Designing an antibody Fv against a Moraxella SH3b domain

The target is an SH3b domain-containing protein from Moraxella: MQLPANAIGPAGRINSGYACTNSGGNLILRAGPGQQFAKLSGIKYGTTLPVIGSATGRDGMLWYKVRHGKRIGWVRYDYVCGL

The starting Fv, with heavy (HC) and light (LC) chains each numbered sequentially: VH: QVQLPESGPRLVKPSETLSLTCSVSGESINSEDYLWTWIRQHPGKGLEWIGNIRYDGLPKYSPSLKTRLTISIDTSKNQFYLRLNSATAADTAVYYCARIKILPLSDPDSHSYMDVWGQGTTVTVSS VL: DIVMTQSPLSLPVTPGEPASISCRSSQSLVDDDGNTYLDWYLQKPGQSPQLLIYLVSKRFSGVPDRFSGSGSGTYFTLKISRVEAEDVGVYYCMQRVGFSSTFGQGTKVEIK

The predicted pose of the binder on its target:
């Protein structure tokens, strides 16, 4: 698993972003890096999301592995702001 | 009922900062159920999305403007703001503020629509 | 960015006749949440845009039922079953998916 350079801040700490869907609706936390994986939960716009990993999905898009509450899951990279 | 009048200087000199205010009336902007939006319309051309902001100051910016752009919000004044640095003639436009209403459904579902627009304010960038 | 292409760009109409405007996107507008964020707006002369249709086919409150939207994926249509004089103006489609929202170029509807 490989983090993007901007997901790891100075001194090696994991960067946190926030959910920023263009629609304003929920960002979908998924069980894996792709829309083919099960939806775990909806993440409200503005929720802080620690980014702990990344992968390229079958769709060719980058997906971030994030913490959301007690869950770890995957979200599209373009719906995470503030990194 | 809900109104979003835009205000600010109508003339901006090149290289200066374009600054606008959207004053929301008829309801409070202090709600997680809304996004507040800036959109502009170039002379004789179509519409361009600039960015969104939530009540607590969390923006999303158009990538084409991001390096010059700041959107901010002040819930105590029921206002949100646009600053666009280093203005050029290409920034001449009618500027609108607008509202996205977010409608929660059963988790994980939601949807939204952009239902309210301001009247627009013309900004000219010229020497 | 997702490019939105409207057709036609100019649409002269006779009152009482139907009208149809198409909107094509360079990518699917089905968002990760399963919704298709494609909206239609009308900008009447001298006014700001107003919402007509959201989520492809949902008519906004107060919009007459002569307006309808349809489509899926990358191709969408706004129809006016019987054009009235008050329907003149510029119609825009808009997508709210991806990195940024984008609009079509607009379709000017006018009485011929």
């Amino acid at each position: 698993m490989q983090l993007p350079a901007n997901a790891i801040g100075p001194a090696g700490r994991i960067n946190s972003g926030y959910a920023c869907t263009n629609s304003g609706g929920n960002l979908i936390l998924r069980a894996g890096p792709g829309q083919q994986f099960a939806k775990l939960s909806g993440i409200k716009y503005g929720t802080t999301l620690p980014v702990i990993g990344s992968a390229t999905g079958r769709d060719g898009m980058l997906w971030y592995k994030v913490r959301h509450g007690k869950r770890i899951g995957w979200v599209r990279y373009d719906y995470v702001c503030g990194l | 009922q809900v109104q979003l009048p835009e205000s600010g200087p109508r003339l901006v000199k090149p290289s200066e900062t374009l600054s606008l205010t959207c004053s929301v009336s008829g309801e409070s902007i202090n709600s997680e159920d809304y996004l507040w939006t800036w959109i502009r319309q170039h002379p004789g051309k179509g519409l361009e999305w600039i960015g969104n902001i939530r009540y607590d100051g969390l923006p999303k910016y158009s990538p084409s403007l991001k390096t010059r752009l700041t959107i901010s919000i002040d819930t105590s004044k029921n206002q949100f703001y646009l600053r666009l640095n280093s203005a050029t003639a290409a920034d001449t436009a009618v500027y609108y503020c607008a509202r996205i209403k977010i409608l929660p459904l059963s988790d994980p579902d939601s949807h939204s629509y952009m239902d309210v627009w301001g009247q627009g304010t013309t900004v000219t960038v010229s020497s | 960015d997702i490019v939105m292409t409207q057709s036609p760009l100019s649409l002269p109409v006779t009152p009482g006749e139907p009208a149809s405007i198409s909107c094509r996107s360079s990518q699917s507008l089905v968002d990760d949440d399963g919704n298709t964020y494609l909206d239609w707006y009308l900008q009447k002369p001298g006014q700001s845009p107003q919402l007509l249709i959201y989520l492809v086919s949902k008519r906004f409150s107060g919009v007459p039922d002569r307006f309808s939207g349809s489509g899926s994926g990358t191709y969408f249509t706004l129809k006016i079953s019987r054009v009235e004089a008050e329907d003149v103006g510029v119609y825009y489609c808009m997508q709210r998916v991806g990195f940024s929202s984008t609009f079509g170029q607009g379709t000017k509807v006018e009485i011929k």

All structures and effects described here are computed predictions, not measurements.

1. HC Asn52Leu with HC Leu58Ile reduces predicted binding. In CDR-H2, HC Leu58 packs against target Tyr18 and Gly46, and its backbone hydrogen-bonds to target Tyr45. Isoleucine keeps only the Tyr18 contact, perhaps because branching next to the backbone fits poorly here. HC Leu52 merely trades a glancing contact with target Asn22 for one with Tyr45. The starting design remains the incumbent.

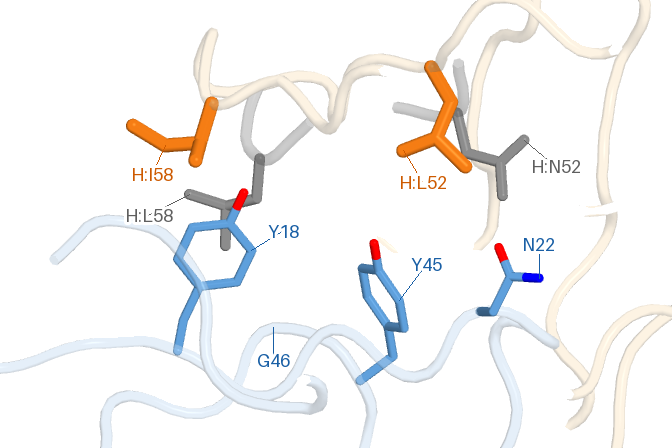
HC Leu58Ile and Asn52Leu with target Tyr18, Asn22, Tyr45 and Gly46; old side chains are gray, new ones orange and target residues blue. Dashes in these pictures mark polar contacts in a single prediction; only those that persist from model to model count as bonds in the text.

2. HC Glu32Val with HC Pro59Arg is predicted to bind far more weakly. Valine gives up the CDR-H1 salt bridge to target Lys44. HC Arg59 keeps proline's backbone hydrogen bond to target Tyr18, but the pose shifts and HC Leu58 loses its bond to target Tyr45. Either the missing charge pair or a less rigid CDR-H2 could be responsible.

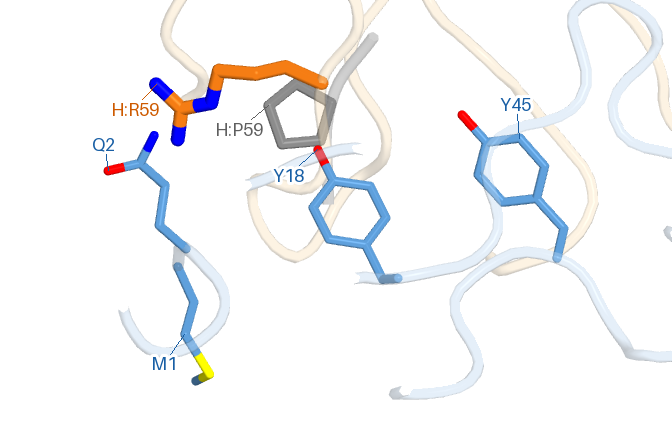
HC Pro59Arg with target Met1, Gln2, Tyr18 and Tyr45.

3. HC Arg54Asn with HC Asp107Asn improves predicted binding. HC Asn54 still packs on target Tyr45, though without arginine's hydrogen bond to that residue's backbone. In CDR-H3, HC Asn107 drops aspartate's bond to the backbone of target Gly42 and has no steady partner. These lost contacts do not explain the gain. Both changes carry forward in the new incumbent.

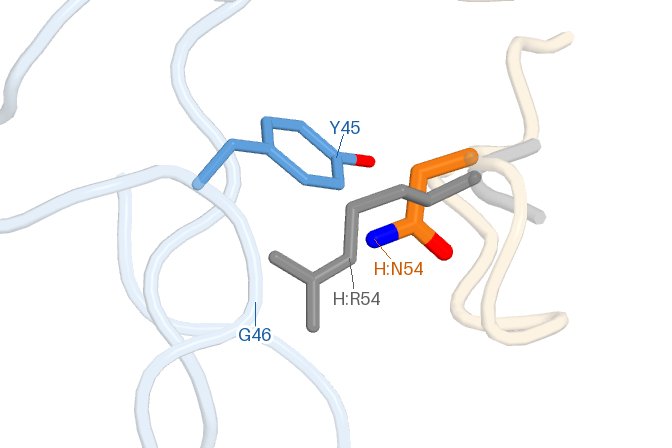
HC Arg54Asn with target Tyr45 and Gly46.

4. HC Asn54Thr with HC Leu105Phe is expected to reduce affinity. Threonine packs on target Tyr45 as asparagine does, and the CDR-H3 phenylalanine reaches target Asn26, where leucine has no steady contact. Despite that added packing the incumbent stays ahead, for reasons the contacts leave unclear.

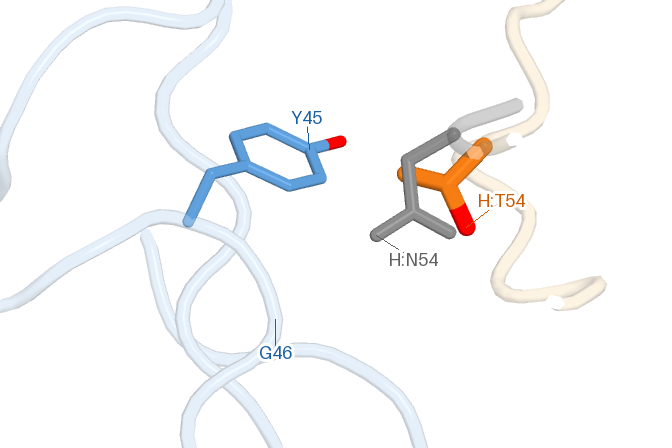
HC Asn54Thr with target Tyr45 and Gly46.

5. HC Asn54Val with HC Pro59Ile is predicted to destabilize the complex greatly. Valine still packs on target Tyr45, and isoleucine retains the backbone bond to target Tyr18. Between them, however, HC Leu58 again loses its bond to Tyr45. Proline's ring may hold this stretch in shape, though valine, which is beta-branched like threonine, could share the blame.

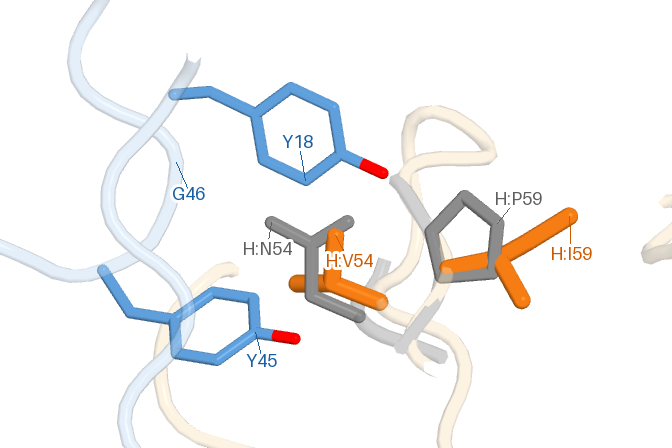
HC Pro59Ile and Asn54Val with target Tyr18, Tyr45 and Gly46.

6. HC Leu35His with HC Asn54Ser leaves predicted binding essentially unchanged. Histidine takes over leucine's CDR-H1 packing on target Gly24 and Tyr45, and serine stays against Tyr45. HC Asn52 gains a hydrogen bond to the backbone of target Asn22, while LC Val97 loses one to target Tyr79. Both changed sites appear to accept polar side chains, but the incumbent is retained.

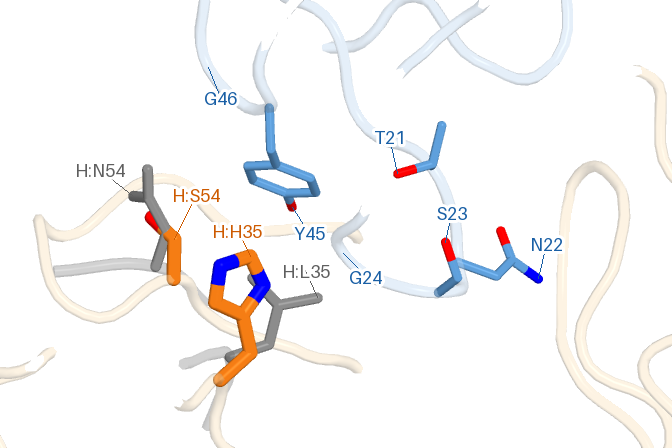
HC Leu35His and Asn54Ser with target Asn22, Ser23, Gly24 and Tyr45.

7. HC Leu58Phe with LC Phe99Ala is predicted to bind more tightly. HC Phe58 keeps all of leucine's contacts and adds packing on target Tyr45, plausibly because a flat ring suits a patch lined by two tyrosines and a glycine. In CDR-L3, LC Ala99 replaces phenylalanine's packing on target Asp78 with a backbone hydrogen bond, so removing bulk may let the loop settle. Either change could supply the gain, and both join the incumbent.

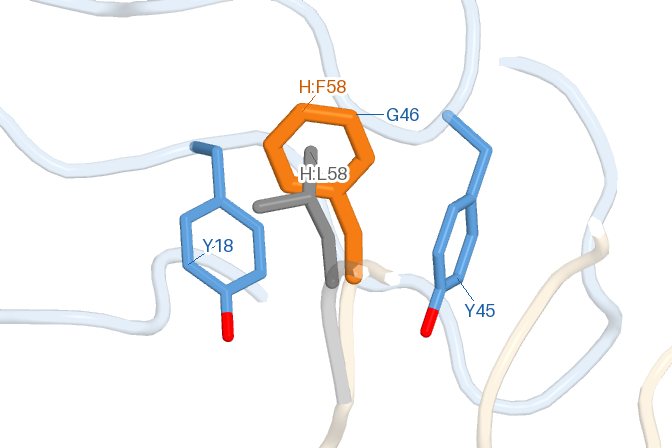
HC Leu58Phe with target Tyr18, Tyr45 and Gly46.

8. HC Phe58Tyr with LC Asp32Asn makes little difference to predicted binding. Tyrosine preserves the contacts of HC Phe58 except the packing on target Tyr45. In CDR-L1, LC Asn32 gives up the salt bridge to target Arg30 and packing on Arg30 and Trp63, but gains packing on target Leu27 and Tyr79 and hydrogen bonds to Ile28 and Tyr79. These exchanges may roughly cancel.

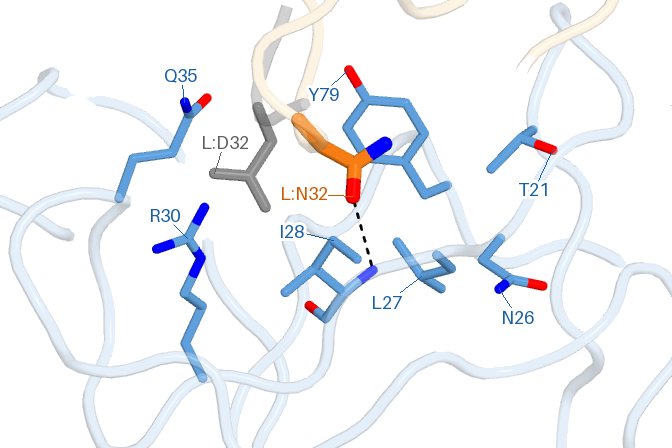
LC Asp32Asn with target Leu27, Ile28, Arg30 and Tyr79.

9. HC Pro59Ala with LC Arg96Asp sharply reduces predicted binding. Alanine keeps the backbone bond to target Tyr18, and LC Asp96 packs on target Asn22, which arginine only grazes. LC Asp31 even gains a salt bridge to target Arg76, so the contacts offer little explanation. The CDR-L3 charge reversal may be costly, but replacing HC Pro59 has now accompanied a large drop with three very different side chains.

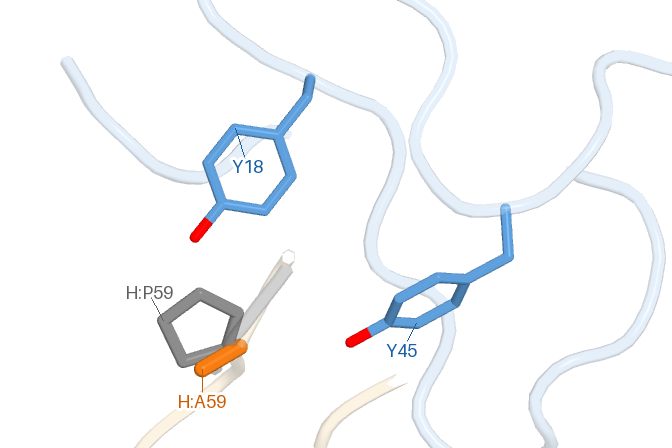
HC Pro59Ala with target Tyr18 and Tyr45.

10. HC Tyr55Arg with LC Arg96Tyr is predicted to bind about as well as the incumbent. HC Tyr55 only brushes target Lys44, and arginine puts a like charge beside it. LC Tyr96 firms up a faint contact with target Asn22 through packing and a backbone hydrogen bond. That may offset the repulsion, and it suggests that LC position 96 can do without a positive charge.

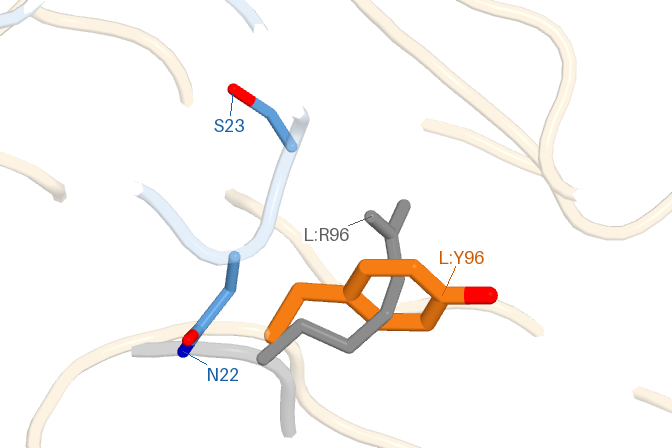
LC Arg96Tyr with target Asn22 and Ser23.

11. HC Pro108Phe with LC Gly98Ser has no clear effect on predicted binding. In CDR-H3, proline just reaches target Lys39, whereas phenylalanine lies along the target from Lys39 to Gly42. LC Ser98 keeps glycine's backbone bond to target Asn22, while the one to Tyr79 passes to LC Val97. The broader packing brings no evident net benefit.

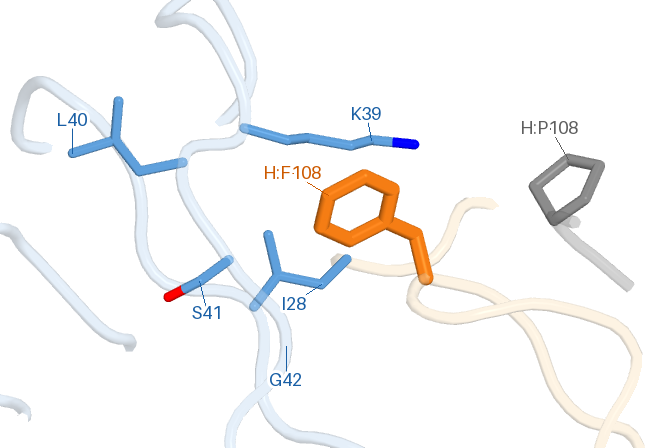
HC Pro108Phe with target Lys39, Leu40, Ser41 and Gly42, the old binder laid onto the new pose.

12. HC Ile100His with LC Asp32His is predicted to bind worse. HC His100 turns a marginal CDR-H3 contact into a hydrogen bond to the backbone of target Ser23. LC His32 loses the salt bridge to target Arg30 and packs on Leu27, Ile28 and Tyr79. Because asparagine also loses that bridge without evident penalty, a likelier cause may be HC Lys60, which lets go of target Asn22, Asp78 and Cys81.

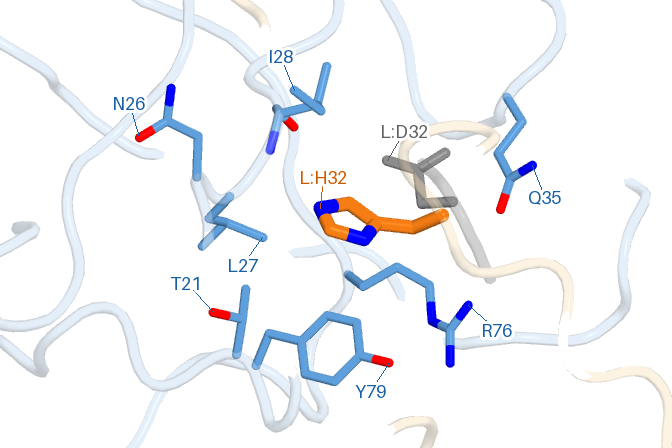
LC Asp32His with target Leu27, Ile28 and Tyr79.

13. LC Lys58Asn with LC Val97Thr leaves expected affinity about where it is. Neither side chain at LC position 58, in CDR-L2, makes steady contact with the target. LC Thr97 forms a backbone hydrogen bond to target Asn22, which valine only skims. The complex seems largely indifferent to this similarly shaped, more polar side chain.

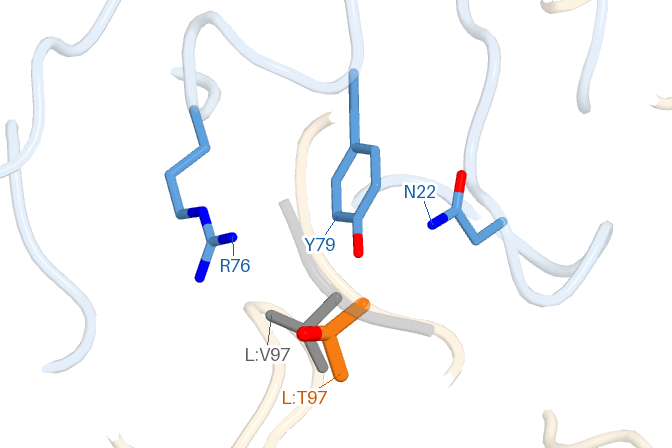
LC Val97Thr with target Asn22, Arg76 and Tyr79.

14. HC Asn54Lys with LC Asp31Ser keeps predicted binding level. Lysine, long but unbranched, maintains the packing on target Tyr45. The shorter LC Ser31 loses aspartate's hydrogen bond and packing with target Tyr79. Its neighbor LC Asp32 may compensate, packing on Tyr79 and bonding to the backbone of target Ile28 while releasing the Arg30 salt bridge.

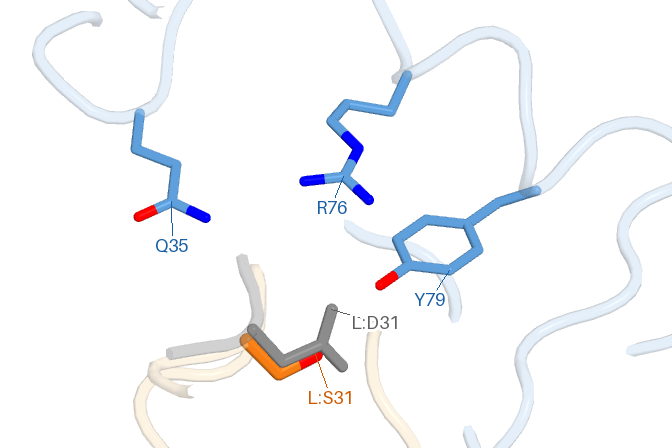
LC Asp31Ser with target Gln35, Arg76 and Tyr79.

15. LC Asp32Gly with LC Tyr37Asn is predicted to bind much like the incumbent. Glycine cannot form the salt bridge, but its backbone still bonds to target Arg30 and now also to Gln35. LC Asn37 loses tyrosine's packing on target Ser23. Neither original CDR-L1 side chain looks essential, perhaps because new backbone bonds, including those from LC Val97 to target Arg76 and Tyr79, make up the difference.

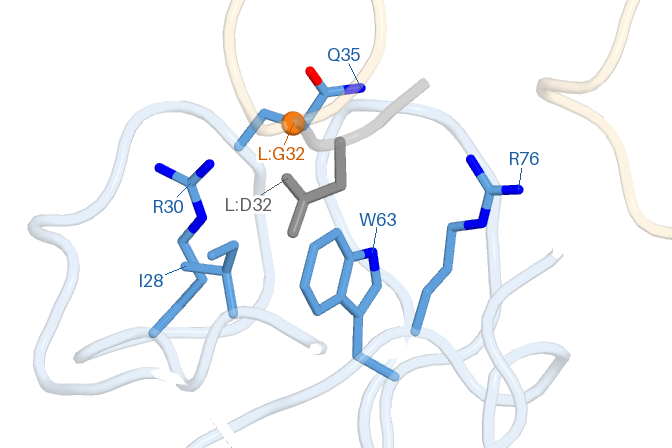
LC Asp32Gly with target Arg30, Gln35 and Trp63.

16. HC Ile102Ser with LC Ser101Ala leaves predicted binding roughly unchanged. In CDR-H3, serine swaps isoleucine's packing on target Gly24 for a hydrogen bond to the backbone of target Ser23. LC Ala101 sheds only a faint contact with target Asn22. This small-residue target loop seems to accept either a nonpolar or a polar partner.

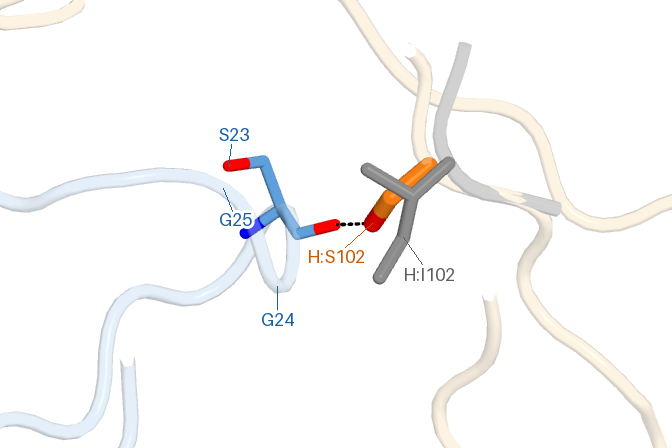
HC Ile102Ser with target Ser23, Gly24 and Gly25.

The best design is variant 7, which carries HC Arg54Asn, HC Leu58Phe, HC Asp107Asn and LC Phe99Ala. It has a confidently modelled interface and is predicted to bind far better than the start: VH: QVQLPESGPRLVKPSETLSLTCSVSGESINSEDYLWTWIRQHPGKGLEWIGNINYDGFPKYSPSLKTRLTISIDTSKNQFYLRLNSATAADTAVYYCARIKILPLSNPDSHSYMDVWGQGTTVTVSS VL: DIVMTQSPLSLPVTPGEPASISCRSSQSLVDDDGNTYLDWYLQKPGQSPQLLIYLVSKRFSGVPDRFSGSGSGTYFTLKISRVEAEDVGVYYCMQRVGASSTFGQGTKVEIK

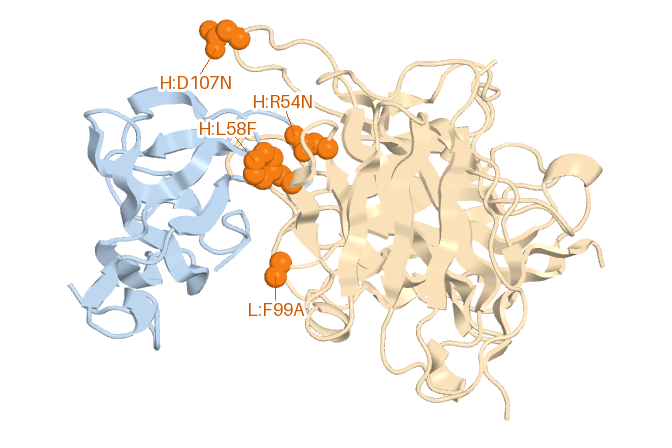
The final complex, with the target pale blue, the binder pale orange and side chains that differ from the start as orange spheres.

Since every variant pairs two changes, what this target wants is inferred from patterns. The predictions favor a CDR-H2 fitted against target Tyr18, Tyr45 and Gly46, with an aromatic ring at HC 58 and proline at HC 59. They also favor keeping the contacts of HC Lys60 with target Cys20, Asn22, Asp78 and Cys81, although that lysine is never itself changed. At HC 54, asparagine is the choice, with serine and lysine apparently tolerated.

Elsewhere, the predictions favor neutral asparagine at HC 107 and a small residue at LC 99, whose backbone bonds to target Asp78. CDR-L1 meets target Arg30 and Tyr79 with considerable freedom of side chain, and the salt bridge to Arg30 appears dispensable.

The predictions argue most strongly against replacing HC Pro59. More tentatively, they disfavor beta-branched residues at HC 54 and 58, losing the salt bridge from HC Glu32 to target Lys44, aspartate at LC 96, phenylalanine at HC 105, and histidines together at HC 100 and LC 32.